Target: holo-[acyl-carrier-protein] synthase from Bacillales.

Target sequence: MIYGIGIDIQEITQFEEILHRQQDRFLRRIFTDQELSYCSRYNSPAQHLAARWAVKEAFLKAAGTGLRGGYRLADLEVSNLPSGKPELILHGQVREDMERAGVNVYISLSHSGDYAAGQVVLWTTVSVSCPCTG

Starting antibody Fv, numbered sequentially along each chain: VH: QVQLQQWGAGLLKPSETLSLTCGVYGESISNSYWSWVRQPPGKRLEWIGEIFNGRPLYYHPSLKSRVTISLDMSKNQFSLNLTSVTAADTAVYFCARTGTFSTLGSDPWGQGTLVTVSS VL: DIQMTQSPSFVSASVGDRVTITCRASQGIDDFLAWYQQKPGKAPKLVIYAADILQSGVPSRFSGSGSGTEFTLTISSLQPEDFATYYCQHYYKGYSFGQGTKLEIK

Here is the predicted structure of the unmutated complex.
């Protein structure tokens, strides 16, 4: 059953402004080395990074958890399969929490024109059928 | 660009309920986290609570029994209710958006409302 | 709960001066720290987040540093508009503010 759904939309020009003002320390707080390396292959890395940022924000909305200062955005790693399909790999505390809750994560992301978007669906494998009469 | 405007009664008697509203312009209220913060005269800022998508995420422990933060999706507004006020609740009250991660900080803020509770 | 302590509480300085304000957390907060500027009768304005990242629209004379328990805000060359009260604030599994540092013109 669905545990949570989140979506986020980012204006790419606002994200470009952040990238121009900020250096490696901003990027490394949000993105893993693999994410940065993957996006740097494109002529305009900003739209690809903005899409990944949108996925990370969408995840936090889908999880709907309390004080979020304990989750790091770099622990929400967008990775691309050989097919090009994106997936979200969880690390650290967020991974442990989702595993404990029996939650799987599914994502989609895109960018077009001035905007990037990320969507997250959290799915639990916990059965909702009643076991009560064994 | 997101803007916040706030309103509500600024003069209360002890035991009354403080009620403030914050209007959100330029963004759907369901897209971000929203907070109320207060500042007693000459004192530090105090975070009252935070709400996301109709669900309160945080209330300051000393206020938890008296505070309610709620959303009105149809009006794109969120509100603060604080019951049983005393002179200690005299402060400037601010609403704020709190929702930028690893980039977390509060931006923007409402203009502030001075609430005075008469002794 | 995590307590935030600022020093100094008060700074008297002239236009063009360099000013450094320190904030200490009672326990580790990694880099989950913000700095705010507040002028009398106004809402706080975000200056620095994530300890050392400059908010959009904030002049480059502002900078932040630190991690863990000790953080600094530096203004490299004061301008007339910089005289205000400055607050640090953590957002590590909770929210709390320092007591503030009032920066006044000498």
């Amino acid at each position: 059953m669905i545990y949570g759904i989140g979506i986020d939309i980012q204006e790419i020009t606002q994200f470009e402004e952040i990238l121009h003002r900020q250096q490696d320390r901003f990027l490394r707080r949000i993105f893993t080395d693999q994410e940065l390396s993957y996006c740097s292959r494109y002529n305009s890395p900003a739209q690809h990074l903005a899409a990944r940022w949108a996925v990370k924000e969408a995840f936090l909305k889908a999880a709907g958890t309390g004080l979020r200062g304990g989750y790091r955005l770099a622990d929400l790693e967008v990775s691309n399969l050989p097919s090009g399909k994106p997936e979200l790999i969880l690390h650290g505390q967020v991974r442990e929490d989702m595993e404990r809750a029996g939650v799987n994560v599914y994502i989609s992301l895109s960018h077009s024109g001035d905007y990037a978007a990320g969507q997250v669906v959290l799915w639990t494998t916990v059965s909702v059928s009643c076991p009560c009469t064994g | 660009q997101v803007q916040l405007q706030q309103w509500g009664a600024g003069l209360l008697k002890p035991s009354e309920t403080l009620s403030l509203t914050c209007g959100v312009y330029g963004e759907s209220i369901s897209n971000s986290y929203w907070s109320w913060v207060r500042q007693p005269p000459g004192k530090r800022l105090e975070w009252i609570g935070e709400i996301f998508n109709g669900r309160p995420l945080y209330y300051h422990p000393s206020l938890k029994s008296r505070v309610t933060i709620s959303l009105d999706m149809s009006k794109n507004q969120f509100s603060l209710n604080l019951t049983s006020v005393t002179a200690a609740d005299t402060a400037v009250y601010f609403c704020a958006r709190t929702g930028t991660f690893s980039t977390l900080g509060s931006d923007p803020w409402g203009q502030g409302t001075l609430v005075t509770v008469s002794s | 709960d995590i307590q935030m302590t600022q020093s100094p509480s008060f700074v008297s300085a002239s236009v063009g001066d360099r000013v450094t304000i320190t904030c200490r957390a009672s326990q580790g907060i990694d880099d989950f720290l913000a700095w705010y500027q507040q002028k009398p009768g106004k809402a706080p304005k975000l200056v620095i987040y994530a300890a050392d990242i400059l908010q959009s629209g904030v002049p480059s004379r502002f900078s932040g540093s630190g991690s863990g328990t000790e953080f600094t805000l530096t203004i490299s060359s004061l301008q007339p508009e910089d005289f205000a009260t400055y607050y640090c604030q953590h957002y590590y599994k909770g929210y709390s503010f320092g007591q503030g540092t009032k920066l006044e013109i000498k």

All structures and outcomes here came from a structure prediction model, and none was tested experimentally.

## Variant 1

Heavy-chain Asn31Ser and Thr100Ser improved the modelled interface. In CDR-H3, Thr100 had only grazed target Glu57, whereas Ser100 hydrogen-bonded to it, perhaps because its hydroxyl turned more freely without a neighbouring methyl group. Position 31 stayed at the edge of target Lys61, and light-chain Tyr95 gained packing on target Arg68. The pair became the baseline.

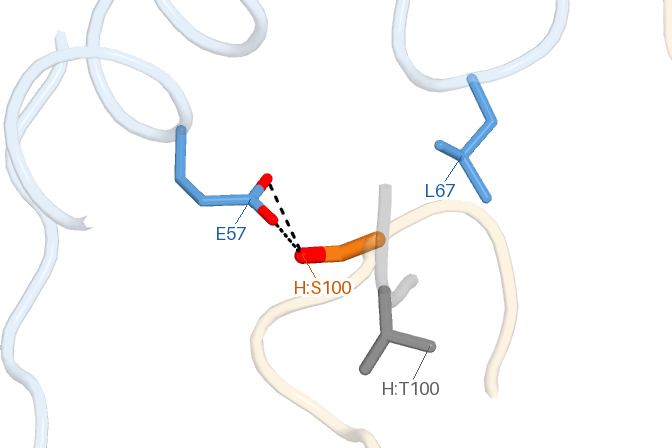
Heavy-chain Thr100Ser beside target Glu57 and Leu67, with the old side chain gray, the new one orange and target residues blue. Each close-up shows one of several predicted models, with close polar atoms joined by dashes; only those that persist from model to model count as bonds in the text.

## Variant 2

With heavy-chain Ser31Asn, Tyr33Phe, Phe52Leu and Ser100Thr, predicted binding was weaker. The pose shifted, and Thr100 lacked the hydrogen bond to target Glu57. In CDR-H2, Leu52 lost the aromatic ring's packing on target Lys61, while position 33 moved from target Gly66 to Thr65 and Arg68. No single mutation could be blamed, and the baseline stood.

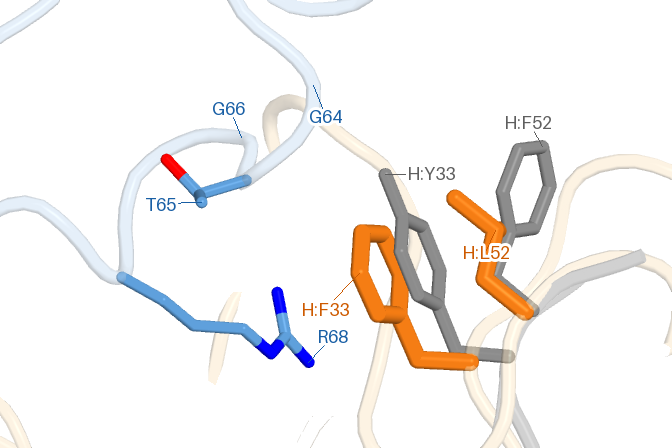
Heavy-chain Tyr33Phe and Phe52Leu near target Gly64, Thr65, Gly66 and Arg68, with the old binder laid onto the new pose.

## Variant 3

Light-chain Tyr92Trp was predicted to impair binding and was dropped. Both rings packed on target Gly70 from CDR-L3, so the larger indole found no new partner. The contacts did not explain the decline.

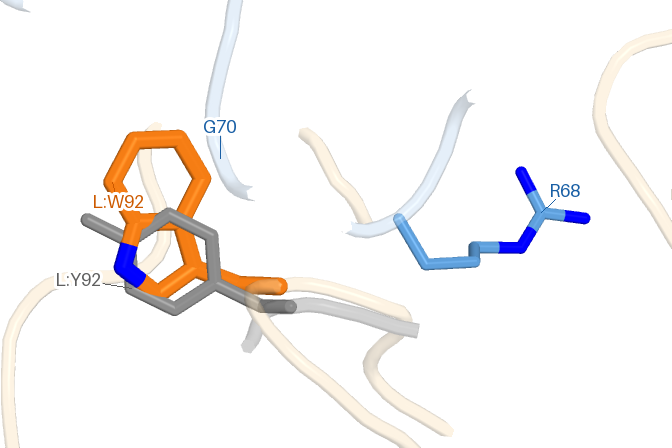
Light-chain Tyr92Trp near target Arg68 and Gly70.

## Variant 4

The modelled interface deteriorated sharply with heavy-chain Ser100Ala. Lacking a hydroxyl, alanine could not hydrogen-bond to target Glu57 and only brushed it and Ile18. Heavy-chain Leu57 also lost its backbone hydrogen bond to target Arg68, and light-chain Asp52 its packing on target Arg25. Small size alone was apparently insufficient here, and serine stayed.

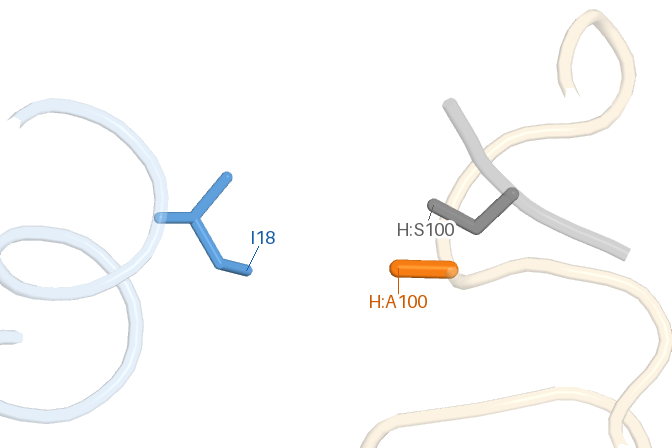
Heavy-chain Ser100Ala near target Ile18, with the old binder laid onto the new pose.

## Variant 5

Light-chain Phe32Tyr and Tyr95Gly were expected to hurt binding badly. In CDR-L1, Phe32 had packed on target Gly70, Tyr71 and Arg72; tyrosine traded this for a hydrogen bond to the Tyr71 backbone. Gly95 had no ring to lay against target Arg68. In the shifted pose, heavy-chain Leu57 and Tyr58 also left that arginine, although heavy-chain Glu50 reached it. Neither mutation was kept.

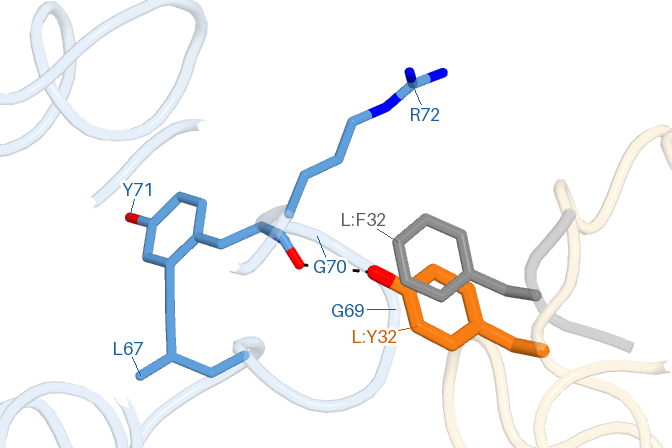
Light-chain Phe32Tyr near target Leu67, Gly69, Gly70, Tyr71 and Arg72.

## Variant 6

Light-chain Phe32Tyr on its own made predicted binding much weaker. Tyr32 packed on target Gly70 and Arg72 and hydrogen-bonded to the backbone of Tyr71 and Arg72, but packing on Tyr71 disappeared, as did that of light-chain Asp52 on target Arg25. The hydroxyl may have pushed the ring out of a snug fit, at a cost the new bonds could not repay. Phenylalanine was retained.

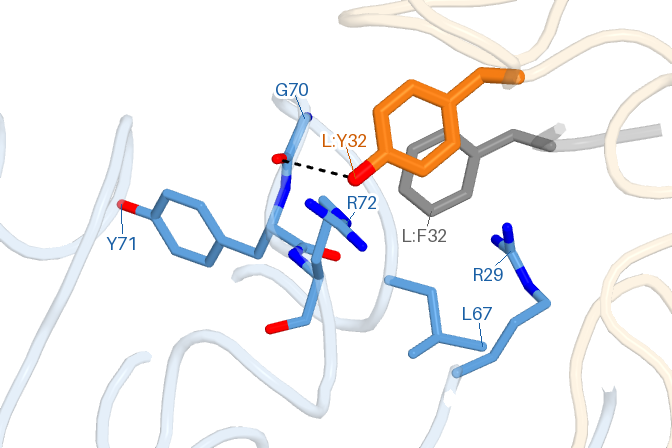
Light-chain Phe32Tyr near target Arg29, Leu67, Gly70, Tyr71 and Arg72.

## Variant 7

Heavy-chain Tyr33Phe and Asp107His, together with light-chain Tyr49Ser and Ile53Phe, strengthened predicted binding. In CDR-L2, Phe53 spread from target Phe26 onto Ile18 and Gln22, a largely nonpolar helical surface suited to a broad ring. Framework position 49 let go of target Phe26, possibly making room. Nearby, light-chain Leu54 gained a backbone hydrogen bond to target Gln22, and light-chain Gln55 and Val58 did so to target Arg21.

Heavy-chain Phe33 added packing on target Lys61, while position 107 remained out of contact. Light-chain Asp31 lost a salt bridge to target Arg72, and light-chain Asp52 its packing on target Arg25. All four mutations entered the baseline, their separate contributions unresolved.

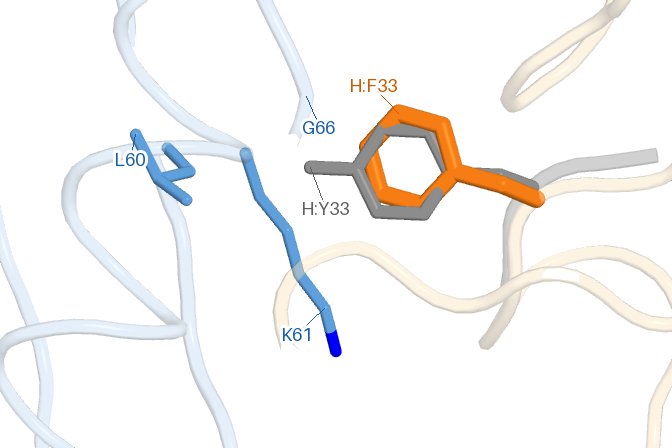
Heavy-chain Tyr33Phe near target Leu60, Lys61 and Gly66.

## Variant 8

Heavy-chain Gly99Leu was expected to help. Glycine had scarcely reached target Leu67, whereas leucine packed on it, probably burying more hydrophobic surface. Heavy-chain Phe101 gained a backbone hydrogen bond to target Trp53. The bond from heavy-chain Ser100 to target Glu57 disappeared, so it was not indispensable in this arrangement. Leu99 joined the baseline.

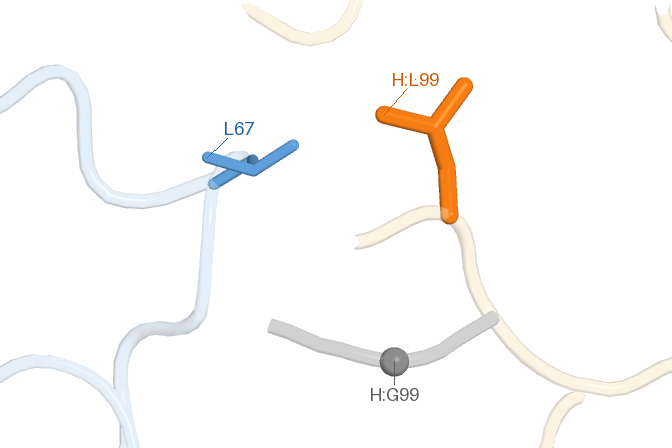
Heavy-chain Gly99Leu beside target Leu67, with the old binder laid onto the new pose.

## Variant 9

Predicted binding fell steeply with heavy-chain Tyr58Phe, Leu99Asp, Ser100Thr and Thr103Arg. Asp99 replaced packing on target Leu67 with a carboxylate near target Glu57, a likely source of repulsion. Thr103 had hydrogen-bonded to Gln10 and the Glu11 backbone on a target strand; the long arginine lay against target Phe26 and Ile30 instead. Phe58 still packed on target Arg68, and Thr100 packed on target Glu57. The set was discarded.

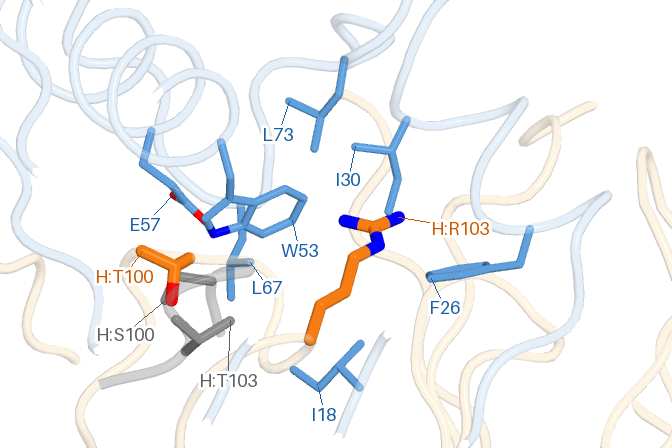
Heavy-chain Thr103Arg and Ser100Thr near target Ile18, Phe26, Ile30, Trp53, Glu57, Leu67 and Leu73, with the old binder laid onto the new pose.

## Variant 10

Heavy-chain Ser100Glu with light-chain Phe53Lys, Lys93Trp and Gly94Asp was predicted to impair binding severely. The complex could not be placed reliably, so only the old contacts offered clues. Glu100 would have brought like charge toward target Glu57, and Lys53 removed a ring from target Ile18, Gln22, Phe26 and Trp53. The other two mutations might have disturbed the backbone pairing of light-chain Lys93 with target Arg68. The baseline was kept.

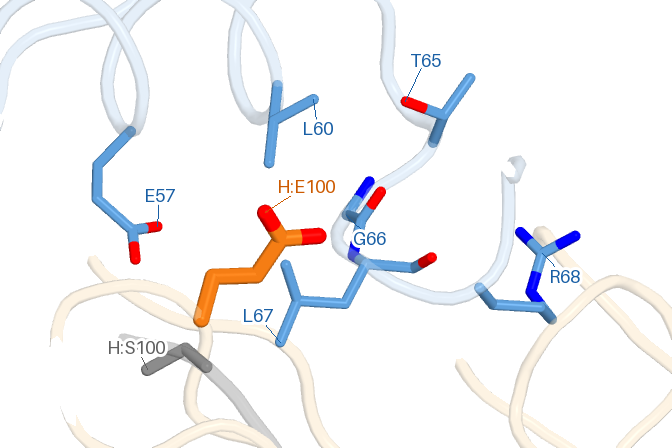
Heavy-chain Ser100Glu near target Glu57, Leu60, Thr65, Gly66, Leu67 and Arg68, with the variant laid onto the earlier design's pose.

## Variant 11

Heavy-chain Ile29Val and Ser106Asn left predicted binding essentially unchanged. Neither position, in CDR-H1 and CDR-H3 respectively, touched the target consistently before or after. These conservative mutations were not carried forward.

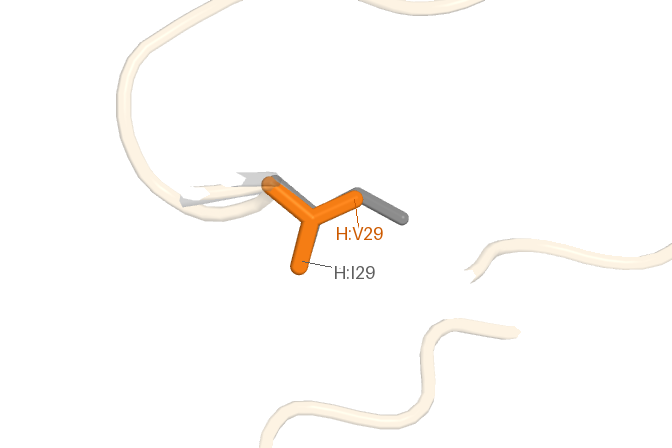
Heavy-chain Ile29Val, with no target residue close enough to be drawn.

## Variant 12

Combining heavy-chain Leu57Phe and light-chain Gly94Leu made the modelled interface much worse. Leu57 had packed on target Gly64, but phenylalanine only skimmed that loop, and position 94 remained marginal to target Arg68. Heavy-chain Leu99 lost target Leu67, while heavy-chain Phe101 and light-chain Phe53 lost contacts with target Trp53. Added bulk may have unsettled the fit, and both mutations were dropped.

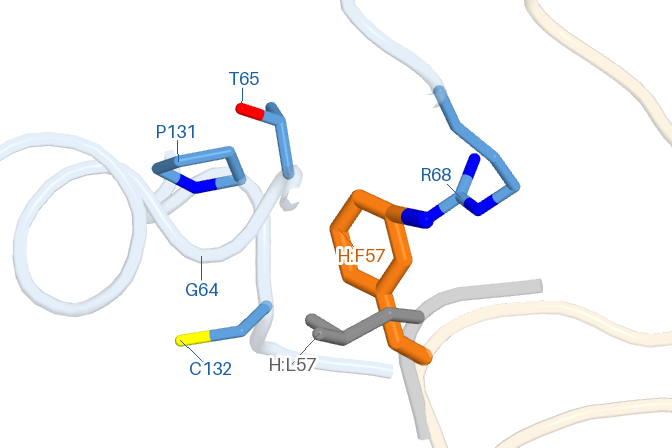
Heavy-chain Leu57Phe near target Gly64, Thr65, Arg68, Pro131 and Cys132.

## Variant 13

Heavy-chain Thr103Ile and light-chain Asp30Thr, Asp52Phe and Phe53Trp greatly weakened predicted binding. Removing the aspartates cost salt bridges from position 30 to target Arg72 and from position 52 to target Arg25 and Arg29. Ile103 gave up the strand hydrogen bonds and packed on target Trp53 and Leu67. In the shifted pose, both new light-chain rings packed on target Phe26 and Arg29, but this apparently could not replace the polar anchors. The baseline held.

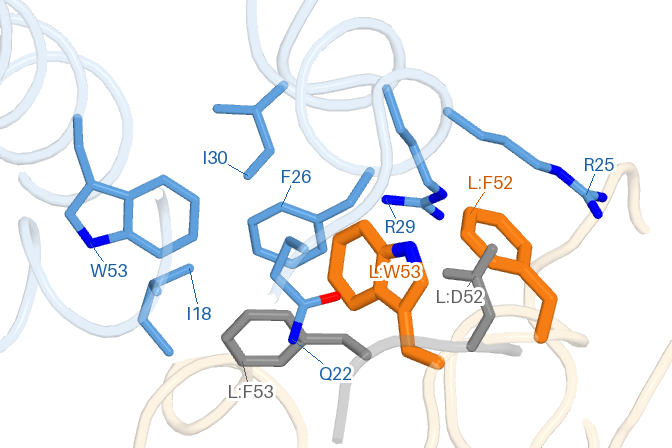
Light-chain Phe53Trp and Asp52Phe near target Ile18, Gln22, Arg25, Phe26, Arg29, Ile30 and Trp53.

## Variant 14

Heavy-chain Ser102Pro caused a large deterioration in the modelled interface. Serine had only lightly touched target Asp8, Gln10 and Glu57. Proline packed on target Leu67, which heavy-chain Leu99 lost, and the backbone bond from heavy-chain Phe101 to target Trp53 broke. Proline restricts the backbone and lacks an amide hydrogen, so it probably reshaped CDR-H3. It was not adopted.

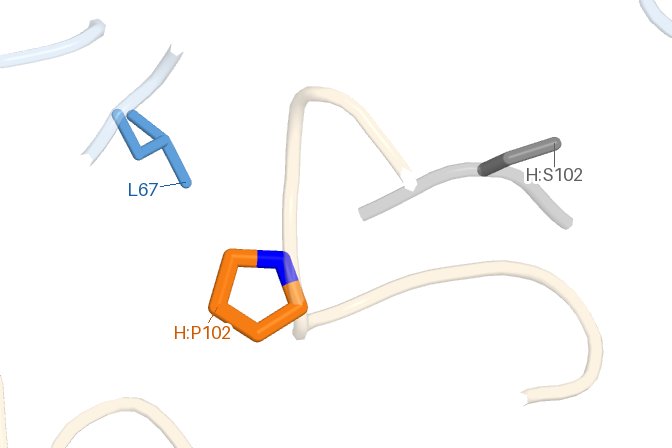
Heavy-chain Ser102Pro beside target Leu67, with the old binder laid onto the new pose.

## Variant 15

Heavy-chain Glu50Ala, Phe101Tyr and Leu104Gly with light-chain Tyr95Arg were expected to hurt binding greatly. Ala50 lost the salt bridge to target Arg68, and Arg95 lost the packing on it. Gly104 released target Ile9, Gln10 and Glu11. As the pose shifted, Tyr101 left target Trp53 and Glu57 and hydrogen-bonded to the backbone of target Tyr71 and Arg72. Heavy-chain Ser100 and Ser102 gained bonds to target Glu57, seemingly too little compensation. The baseline remained.

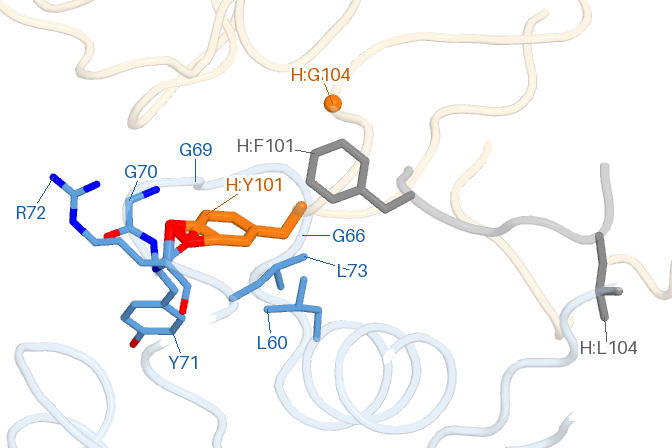
Heavy-chain Phe101Tyr and Leu104Gly near target Leu60, Gly66, Gly69, Gly70, Tyr71, Arg72 and Leu73, with the old binder laid onto the new pose.

## Final design

Variant 8 was the best overall, with a confidently modelled interface and far stronger predicted binding than the start. It carried heavy-chain Asn31Ser, Tyr33Phe, Gly99Leu, Thr100Ser and Asp107His, plus light-chain Tyr49Ser and Ile53Phe.

Final sequence: VH: QVQLQQWGAGLLKPSETLSLTCGVYGESISSSFWSWVRQPPGKRLEWIGEIFNGRPLYYHPSLKSRVTISLDMSKNQFSLNLTSVTAADTAVYFCARTLSFSTLGSHPWGQGTLVTVSS VL: DIQMTQSPSFVSASVGDRVTITCRASQGIDDFLAWYQQKPGKAPKLVISAADFLQSGVPSRFSGSGSGTEFTLTISSLQPEDFATYYCQHYYKGYSFGQGTKLEIK

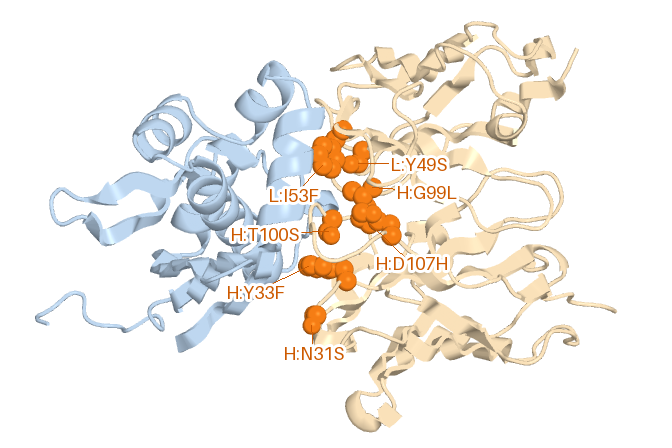
The final complex, with the target pale blue, the binder pale orange and side chains that differ from the start as orange spheres.

## What the predictions favored

The predictions favored hydrophobic packing from heavy-chain Leu99 on target Leu67 and heavy-chain Phe101 around target Trp53, Leu67 and Leu73. Small polar serines suited heavy-chain positions 100 and 102, while heavy-chain Thr103 and Leu104 held the target strand around Gln10.

Elsewhere, support came mostly from modelled contacts and grouped mutations. Acidic light-chain positions 30, 31 and 52 and heavy-chain Glu50 matched target Arg25, Arg29, Arg68 and Arg72. Rings suited the other surfaces: light-chain Phe53 on target Phe26, light-chain Phe32 and Tyr92 on target Gly70, heavy-chain Phe33 and Phe52 on target Lys61, and heavy-chain Tyr58 and light-chain Tyr95 on target Arg68.

Single mutations argued against tyrosine at light-chain 32, tryptophan at light-chain 92, alanine at heavy-chain 100 and proline at heavy-chain 102. Less directly, the predictions disfavored acids near target Glu57 and trading salt bridges or strand hydrogen bonds for bulk.